Researcher: The target is a DUF6894 domain-containing protein from Sphingomonas: MQRYFFNVRDGASYLDAVGQEFASLADARAAAVRYAADVMRDETAALLSGEDWRVELVNEHGTIVFSIVVFTFAP

The starting binder is a nanobody: EVQLVESGGGLVQPGGSLRLSCAASGFRIRFLLMSWVRQAPGKGLEWIGRIIPPGFKDYNPSLKSLVTISRDNSKNTLYLQMNSLRAEDTATYYCARQDGPDSSDYGHRGGGLGYWGQGTTVTVSS

Predicted starting complex, target first:
């Protein structure tokens, strides 16, 4: 079991102070993907206000081990 | 500015149910750890539970069968559903944002609670 933290950046920083234990990095990455998908489904209009955003998966050592970065643009 | 406002407390009969609300402003509750704690008259703080990014819930084992934490992200509001209420559940209930790591001050799962509401009082009495 290792602890992973789910930080969000959307112009502001939202830091996960506690984290959650997972049996594997793969399980934590799946949770991060689901998190990003839930945000896109539920808050699409609010998140299209012009800022790129991301979910950062951070391990117990403070290292970012996975990121989901969402860009939107109108050419 | 960060603000948390609890509501929904009141008098309820034993065995009854009640849903408390915590309206948040100044930040988005979806992305942060939100907790419920309570304080019975003359007692210390007791941690009830929390919702943790990305959406995991963690409850005090002694209360797990009686409470459910939820949120409505579109309303930026946290909820505490309480069922099968007993006289010992009489307390002031607070919502809080946890900005720091856990500490033993709140019964093993609380701690680092940087912002608190004013509380809402629940009285369980016949």
């Amino acid at each position: 079991m290792q602890r992973y933290f789910f930080n969000v950046r959307d112009g502001a920083s939202y830091l996960d102070a506690v984290g959650q234990e997972f049996a594997s990095l793969a399980d934590a990455r799946a949770a991060a993907v689901r998190y990003a998908a839930d945000v896109m489904r539920d808050e699409t209009a609010a998140l299209l206000s012009g800022e790129d955003w991301r979910v950062e998966l951070v391990n117990e050592h403070g290292t970012i081990v996975f990121s989901i970065v969402v860009f939107t643009f109108a050419p | 500015e960060v603000q948390l406002v609890e509501s929904g407390g009141g008098l309820v009969q034993p065995g009854g149910s009640l849903r408390l609300s915590c309206a948040a402003s100044g930040f988005r509750i979806r992305f942060l750890l939100m907790s419920w704690v309570r304080q019975a008259p003359g007692k210390g703080l007791e941690w009830i539970g929390r919702i943790i990014p990305p959406g995991f819930k963690d409850y005090n084992p002694s209360l797990k069968s009686l409470v459910t934490i939820s949120r409505d992200n579109s309303k930026n509001t946290l909820y505490l559903q309480m069922n099968s209420l007993r006289a010992e559940d009489t307390a002031t209930y607070y919502c809080a944002r946890q900005d720091g790591p856990d500490s033993s001050d709140y019964g093993h799962r609380g701690g680092g609670l940087g912002y608190w509401g004013q509380g809402t009082t629940v009285t369980v009495s016949s």

Where is the site?

Modeller: It spans the target's helical Tyr35, Asp38, Val39, Asp42 and Glu43, strand residues Arg3, Phe6, Val8 and Gln20, and the loop from Tyr14 to Val18. Numbering is sequential, even for the nanobody. All structures and outcomes are computed from predicted interfaces, not measured.

Researcher: The first trial puts tyrosine in place of the binder's Arg30 in CDR1 and valine in place of Gly100 in CDR3. The start has no reliable pose, so their contacts are unknown. What happens?

Modeller: This is expected to be a weaker binder, so the start remains the current lead. There is still no dependable pose to explain why.

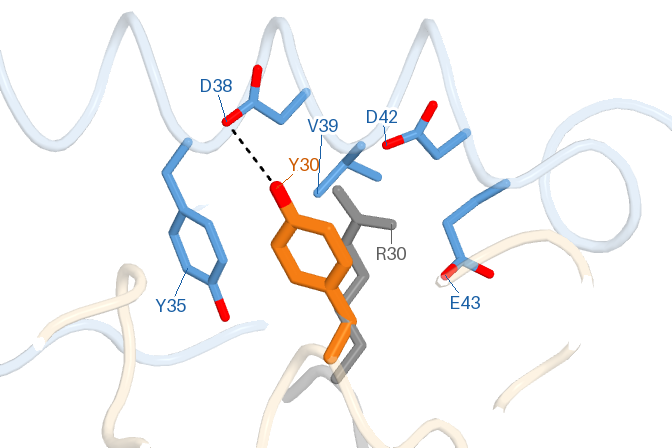
Tyrosine (orange) in place of Arg30 (gray), with target Tyr35, Asp38 and Glu43 (blue). Each close-up shows one of several predicted models, with close polar atoms joined by dashes; the description keeps to bonds found in a majority of the models.

Researcher: What about isoleucine in place of Arg30, with threonine in place of Ile52 in CDR2?

Modeller: A far stronger binder is expected, and this becomes the current lead. Ile30 lies against target Tyr35, Asp38, Val39 and Glu43, its backbone hydrogen-bonding to Tyr35. Thr52 makes no consistent contact. A compact hydrophobic residue probably suits that helix, though the swaps share the credit.

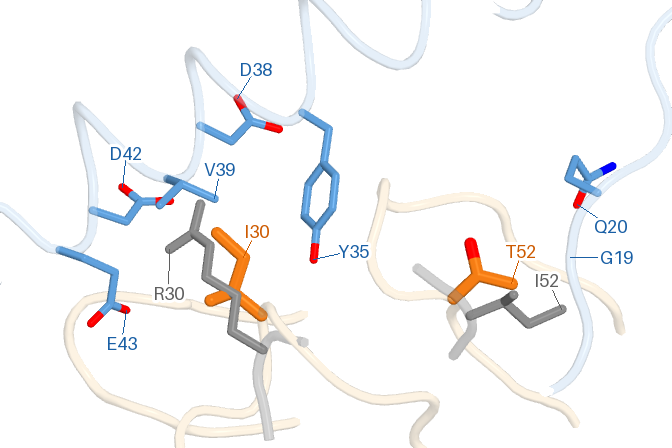
Isoleucine and threonine in place of Arg30 and Ile52, with target Gln20, Tyr35 and Val39.

Researcher: Pro53 in CDR2 touches target Tyr35. What does phenylalanine in its place do?

Modeller: It is expected to make a far weaker binder. The ring reaches target Phe6, Tyr14, Leu15, Asp16 and Tyr35, but may crowd them.

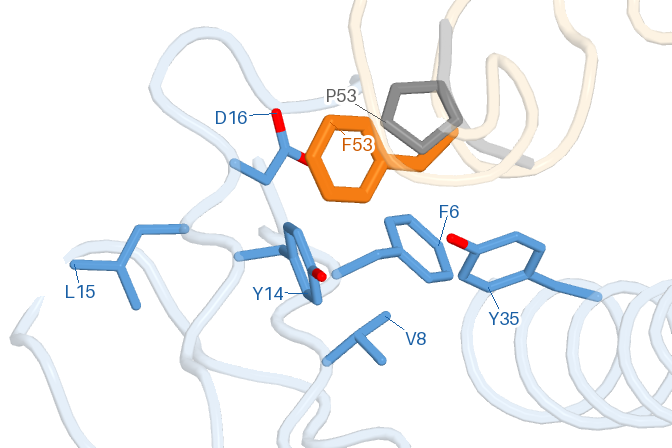
Phenylalanine in place of Pro53, with target Phe6, Tyr14 and Tyr35.

Researcher: And valine in place of Pro53, with methionine in place of CDR3's Asp99, which grazes target Ala17?

Modeller: Predicted binding is about the same, so neither is kept. Val53 meets target Phe6, Asp16 and Tyr35, while Met99 brushes Val18. Valine may be small enough to fit.

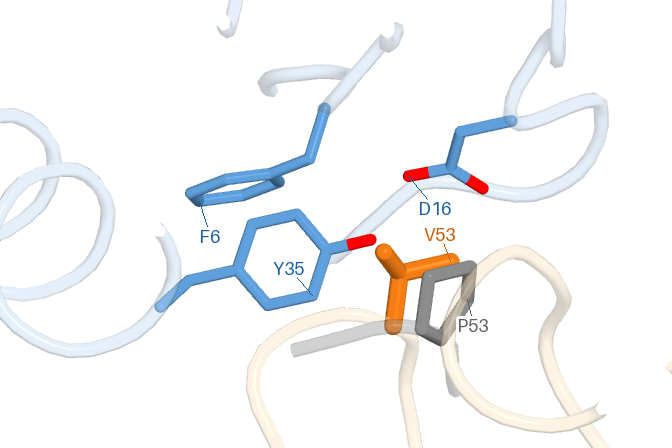
Valine in place of Pro53, with target Phe6, Asp16 and Tyr35.

Researcher: Phe31 in CDR1 rests on target Val8, Tyr14 and Val39. How does leucine fare there?

Modeller: A comparable binder is expected, and Phe31 stays. Leucine keeps those partners, suggesting this hydrophobic patch needs no ring, although the binder's Arg28 and Ile30 lose target Glu43.

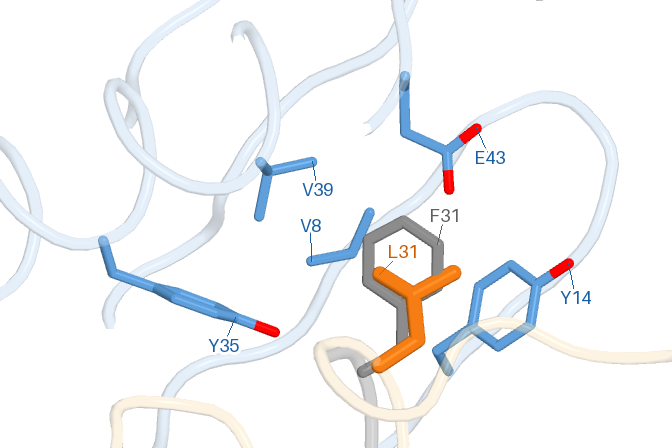
Leucine in place of Phe31, with target Val8, Tyr14 and Val39.

Researcher: CDR2's Phe56 touches target Gln20, Phe22 and Ala31, and CDR3's Pro101 grazes Ala17. What about serine in place of Phe56 and tyrosine in place of Pro101?

Modeller: That is expected to be a much weaker binder. The pose shifts, Ser56 keeps only target Gln20, and Tyr101 has no stable partner. Either swap could be responsible.

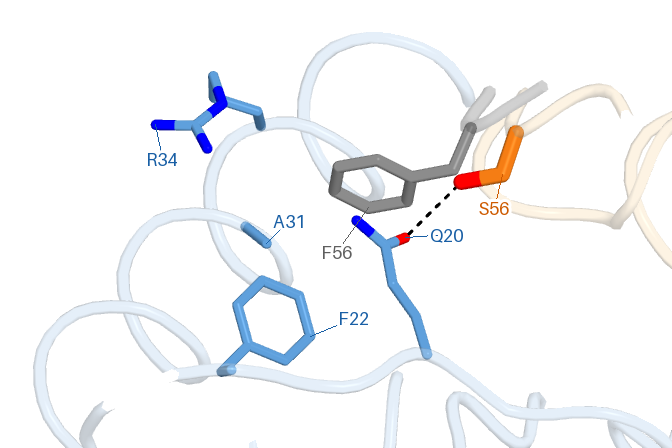
Serine in place of Phe56, with target Gln20, Phe22 and Ala31.

Researcher: And tyrosine in place of Ile30, which lies along the target's Tyr35 helix?

Modeller: The prediction is a far weaker binder, with no trustworthy pose. Thr52 is still present, so position 30 matters in itself. The ring may be too bulky.

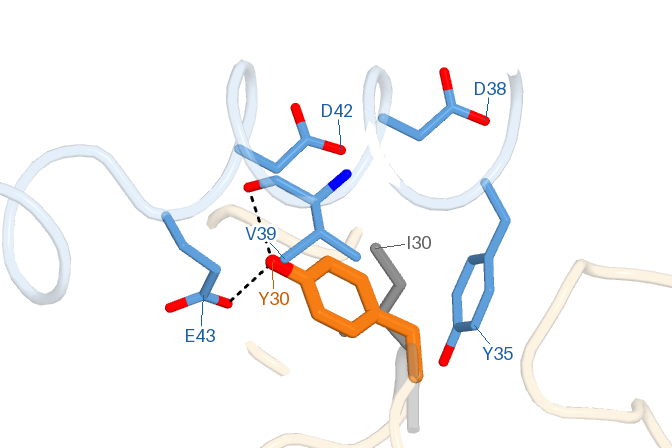
Tyrosine in place of Ile30, with target Tyr35, Asp38 and Val39.

Researcher: Ile30's target neighbours include the acidic Asp38 and Glu43. What about lysine in its place?

Modeller: Again a far weaker binder is expected, and it cannot be placed reliably. Compact nonpolar packing seems to matter more here than complementary charge.

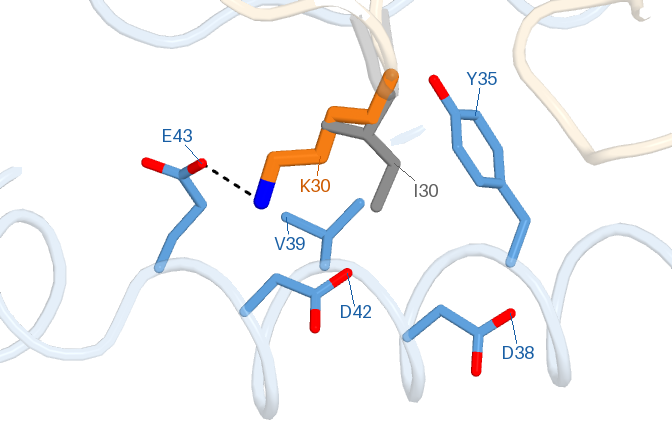
Lysine in place of Ile30, with target Asp38, Asp42 and Glu43.

Researcher: Arg28 in CDR1 forms a salt bridge with target Glu43. What happens with proline there?

Modeller: Expected binding hardly changes, and Arg28 stays. Proline touches target Glu43 and Tyr14, and the binder's Leu32 also reaches Tyr14, perhaps offsetting the lost bridge.

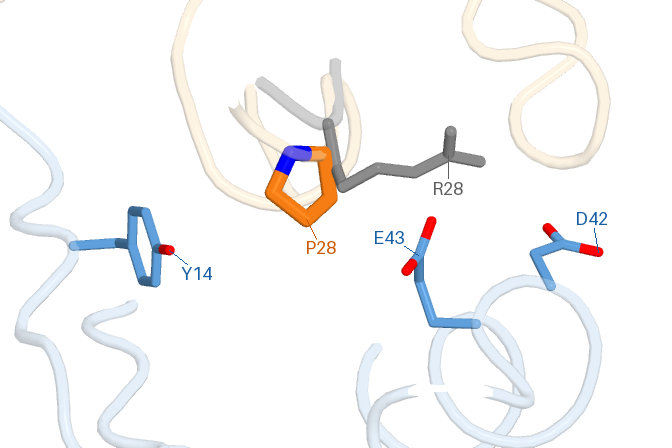
Proline in place of Arg28, with target Tyr14 and Glu43.

Researcher: And valine in place of both Arg28 and Asp99, which sit by target Glu43 and Ala17 respectively?

Modeller: Together they are expected to give a much weaker binder. Val28 touches Glu43 without a bridge, Val99 has no lasting contact, and the pose shifts. Since proline was tolerated, losing the bridge probably isn't the whole cause.

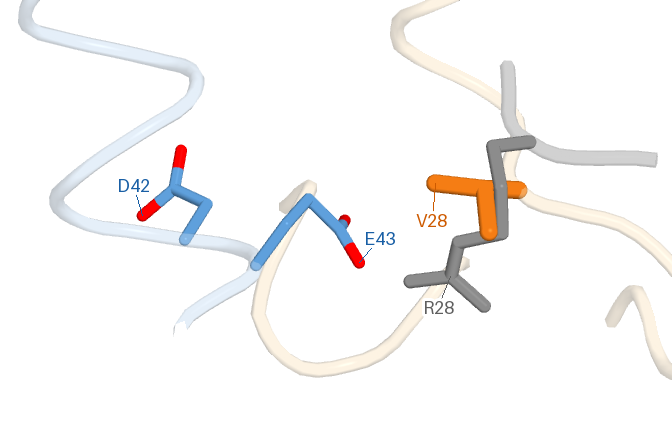
Valine in place of Arg28, with target Asp42 and Glu43.

Researcher: CDR2's Pro54 sits against target Phe6 and Tyr35. How does arginine do in its place?

Modeller: It is expected to be a far weaker binder, and the pose becomes uncertain. A long, charged side chain likely suits that aromatic surface poorly.

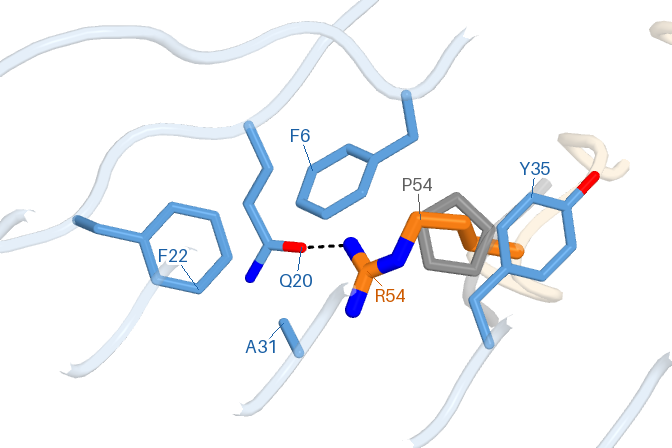
Arginine in place of Pro54, with target Phe6 and Tyr35.

Researcher: What about isoleucine in place of Pro54, with tyrosine in place of Phe31 on the target's Val8 patch?

Modeller: A similar binder is predicted, so the current lead stands. Tyr31 keeps the old partners and hydrogen-bonds to target Trp53, while Ile54 meets Phe6, Gln20 and Tyr35. The binder's Phe56 loses target Phe22 and Ala31, so gains and losses may cancel.

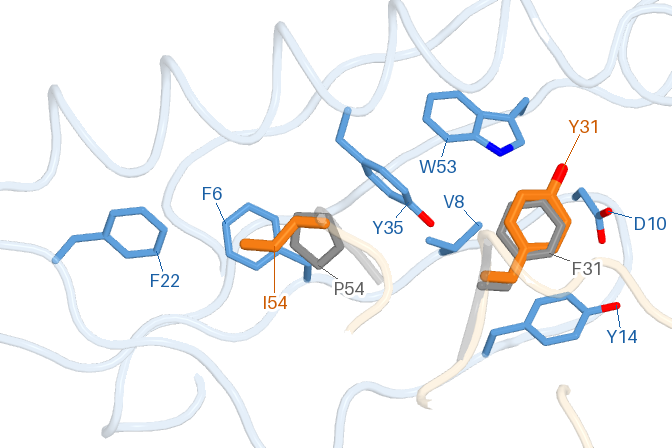
Tyrosine and isoleucine in place of Phe31 and Pro54, with target Phe6, Tyr14 and Trp53.

Researcher: And tryptophan in place of Phe31 on that patch, with isoleucine in place of Asp99, beside target Ala17?

Modeller: A far weaker binder is expected. Trp31 retains target Val8, Tyr14 and Val39, and Ile99 finds no regular partner. The contacts don't settle why: tryptophan may be too large, or position 99 may dislike beta-branched residues such as isoleucine and valine.

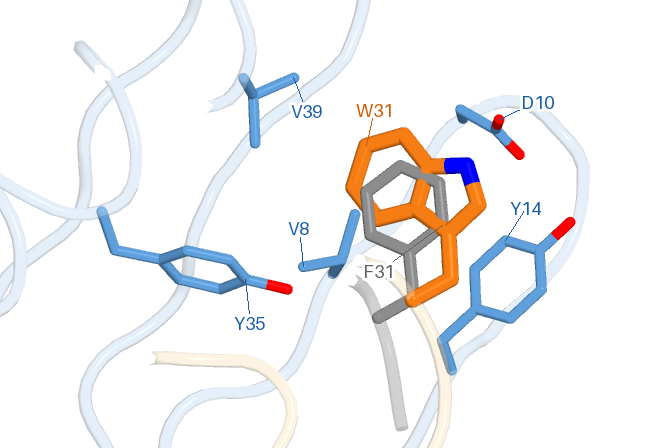
Tryptophan in place of Phe31, with target Val8, Tyr14 and Val39.

Researcher: CDR1's Leu33 touches target Val18, while Phe56 covers Gln20, Phe22 and Ala31. What about threonine in place of Leu33 and lysine in place of Phe56?

Modeller: This is expected to be a stronger binder and becomes the current lead. Thr33 keeps Val18, and Lys56 only Gln20. The binder's Leu32, Thr52 and Pro53 gain target Tyr14, Val18 and Asp16 respectively. The pair may seat the binder better against that loop, but neither swap is isolated.

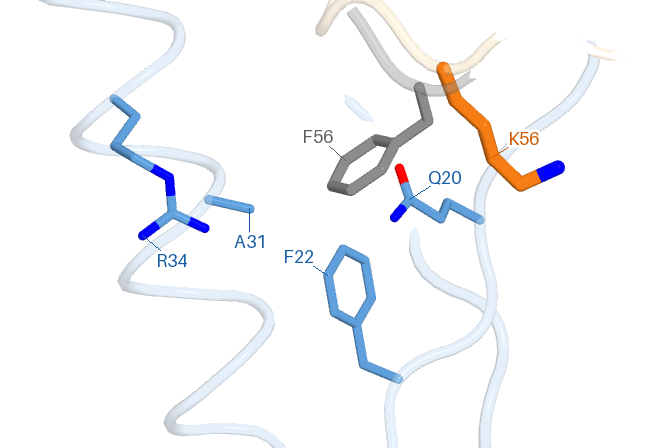
Lysine in place of Phe56, with target Gln20, Phe22 and Ala31.

Researcher: CDR1's Leu32 now leans on target Tyr14. What does tyrosine in its place do?

Modeller: A stronger binder is expected, making this the current lead. Tyr32 only skims target Tyr14 and Leu15, which explains little. The benefit may be indirect: the binder's Thr52 now hydrogen-bonds to target Gln20 and its Gln98 meets Val18, although some other loop contacts go.

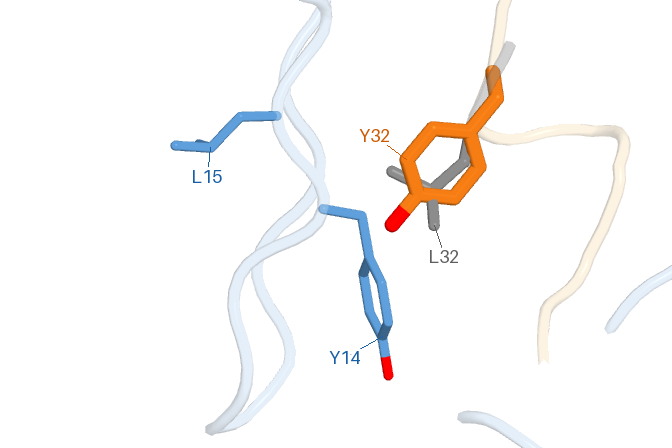
Tyrosine in place of Leu32, with target Tyr14 and Leu15.

Researcher: And asparagine in place of Arg28, bridged to target Glu43, with tyrosine in place of Pro101, near target Ala17?

Modeller: That is expected to be a much weaker binder. It adopts a different pose, with Asn28 hydrogen-bonding to target Tyr14 and Asp16, and Tyr101 to the backbone of Asp27. These bonds apparently fail to make up for the old arrangement.

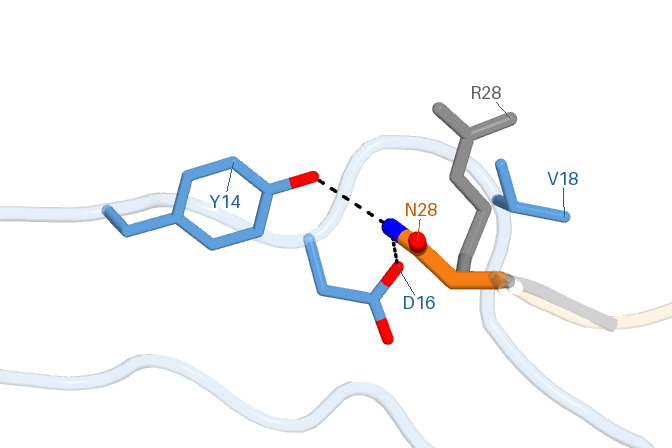
Asparagine in place of Arg28, the old binder overlaid on the new pose, with target Tyr14, Asp16 and Val18.

Researcher: Which design is best overall?

Modeller: The one carrying Ile30, Tyr32, Thr33, Thr52 and Lys56, expected to be a far stronger binder than the start: EVQLVESGGGLVQPGGSLRLSCAASGFRIIFYTMSWVRQAPGKGLEWIGRITPPGKKDYNPSLKSLVTISRDNSKNTLYLQMNSLRAEDTATYYCARQDGPDSSDYGHRGGGLGYWGQGTTVTVSS

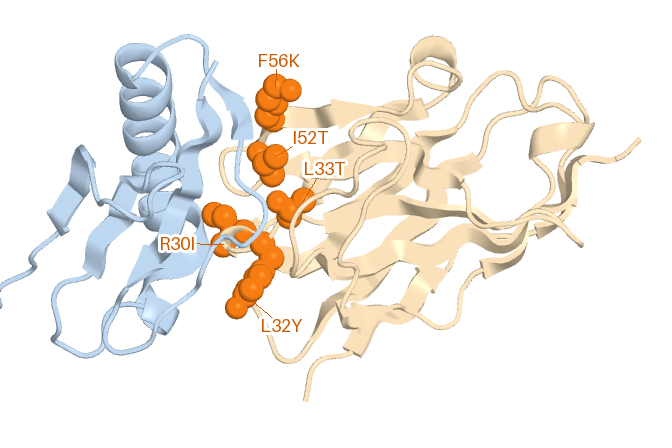
The final complex, target pale blue and binder pale orange, with side chains that differ from the start as orange spheres.

Researcher: What does this target want from a binder?

Modeller: The predictions favor modestly sized hydrophobic residues in CDR1 and CDR2. Ile30 fits the target's Tyr35 helix. Position 31 covers target Val8, Tyr14 and Val39 with phenylalanine, leucine or tyrosine. Prolines 53 and 54 meet target Tyr35 and Phe6, with valine and isoleucine respectively tolerated in paired swaps.

Around that core, they favor Tyr32 and the pairing of Thr33 with Lys56. Polar links join the binder's Thr52 to target Gln20, framework Asn73 to Asp42, and the replaceable Arg28 to Glu43.

They argue against tyrosine or positive charge at binder position 30, phenylalanine at 53 and arginine at 54. Valine or asparagine at 28, tryptophan at 31, serine at 56, valine or isoleucine at 99 and tyrosine at 101 are suspect, though seen only in pairs. Extra contacts alone do not predict a stronger binder.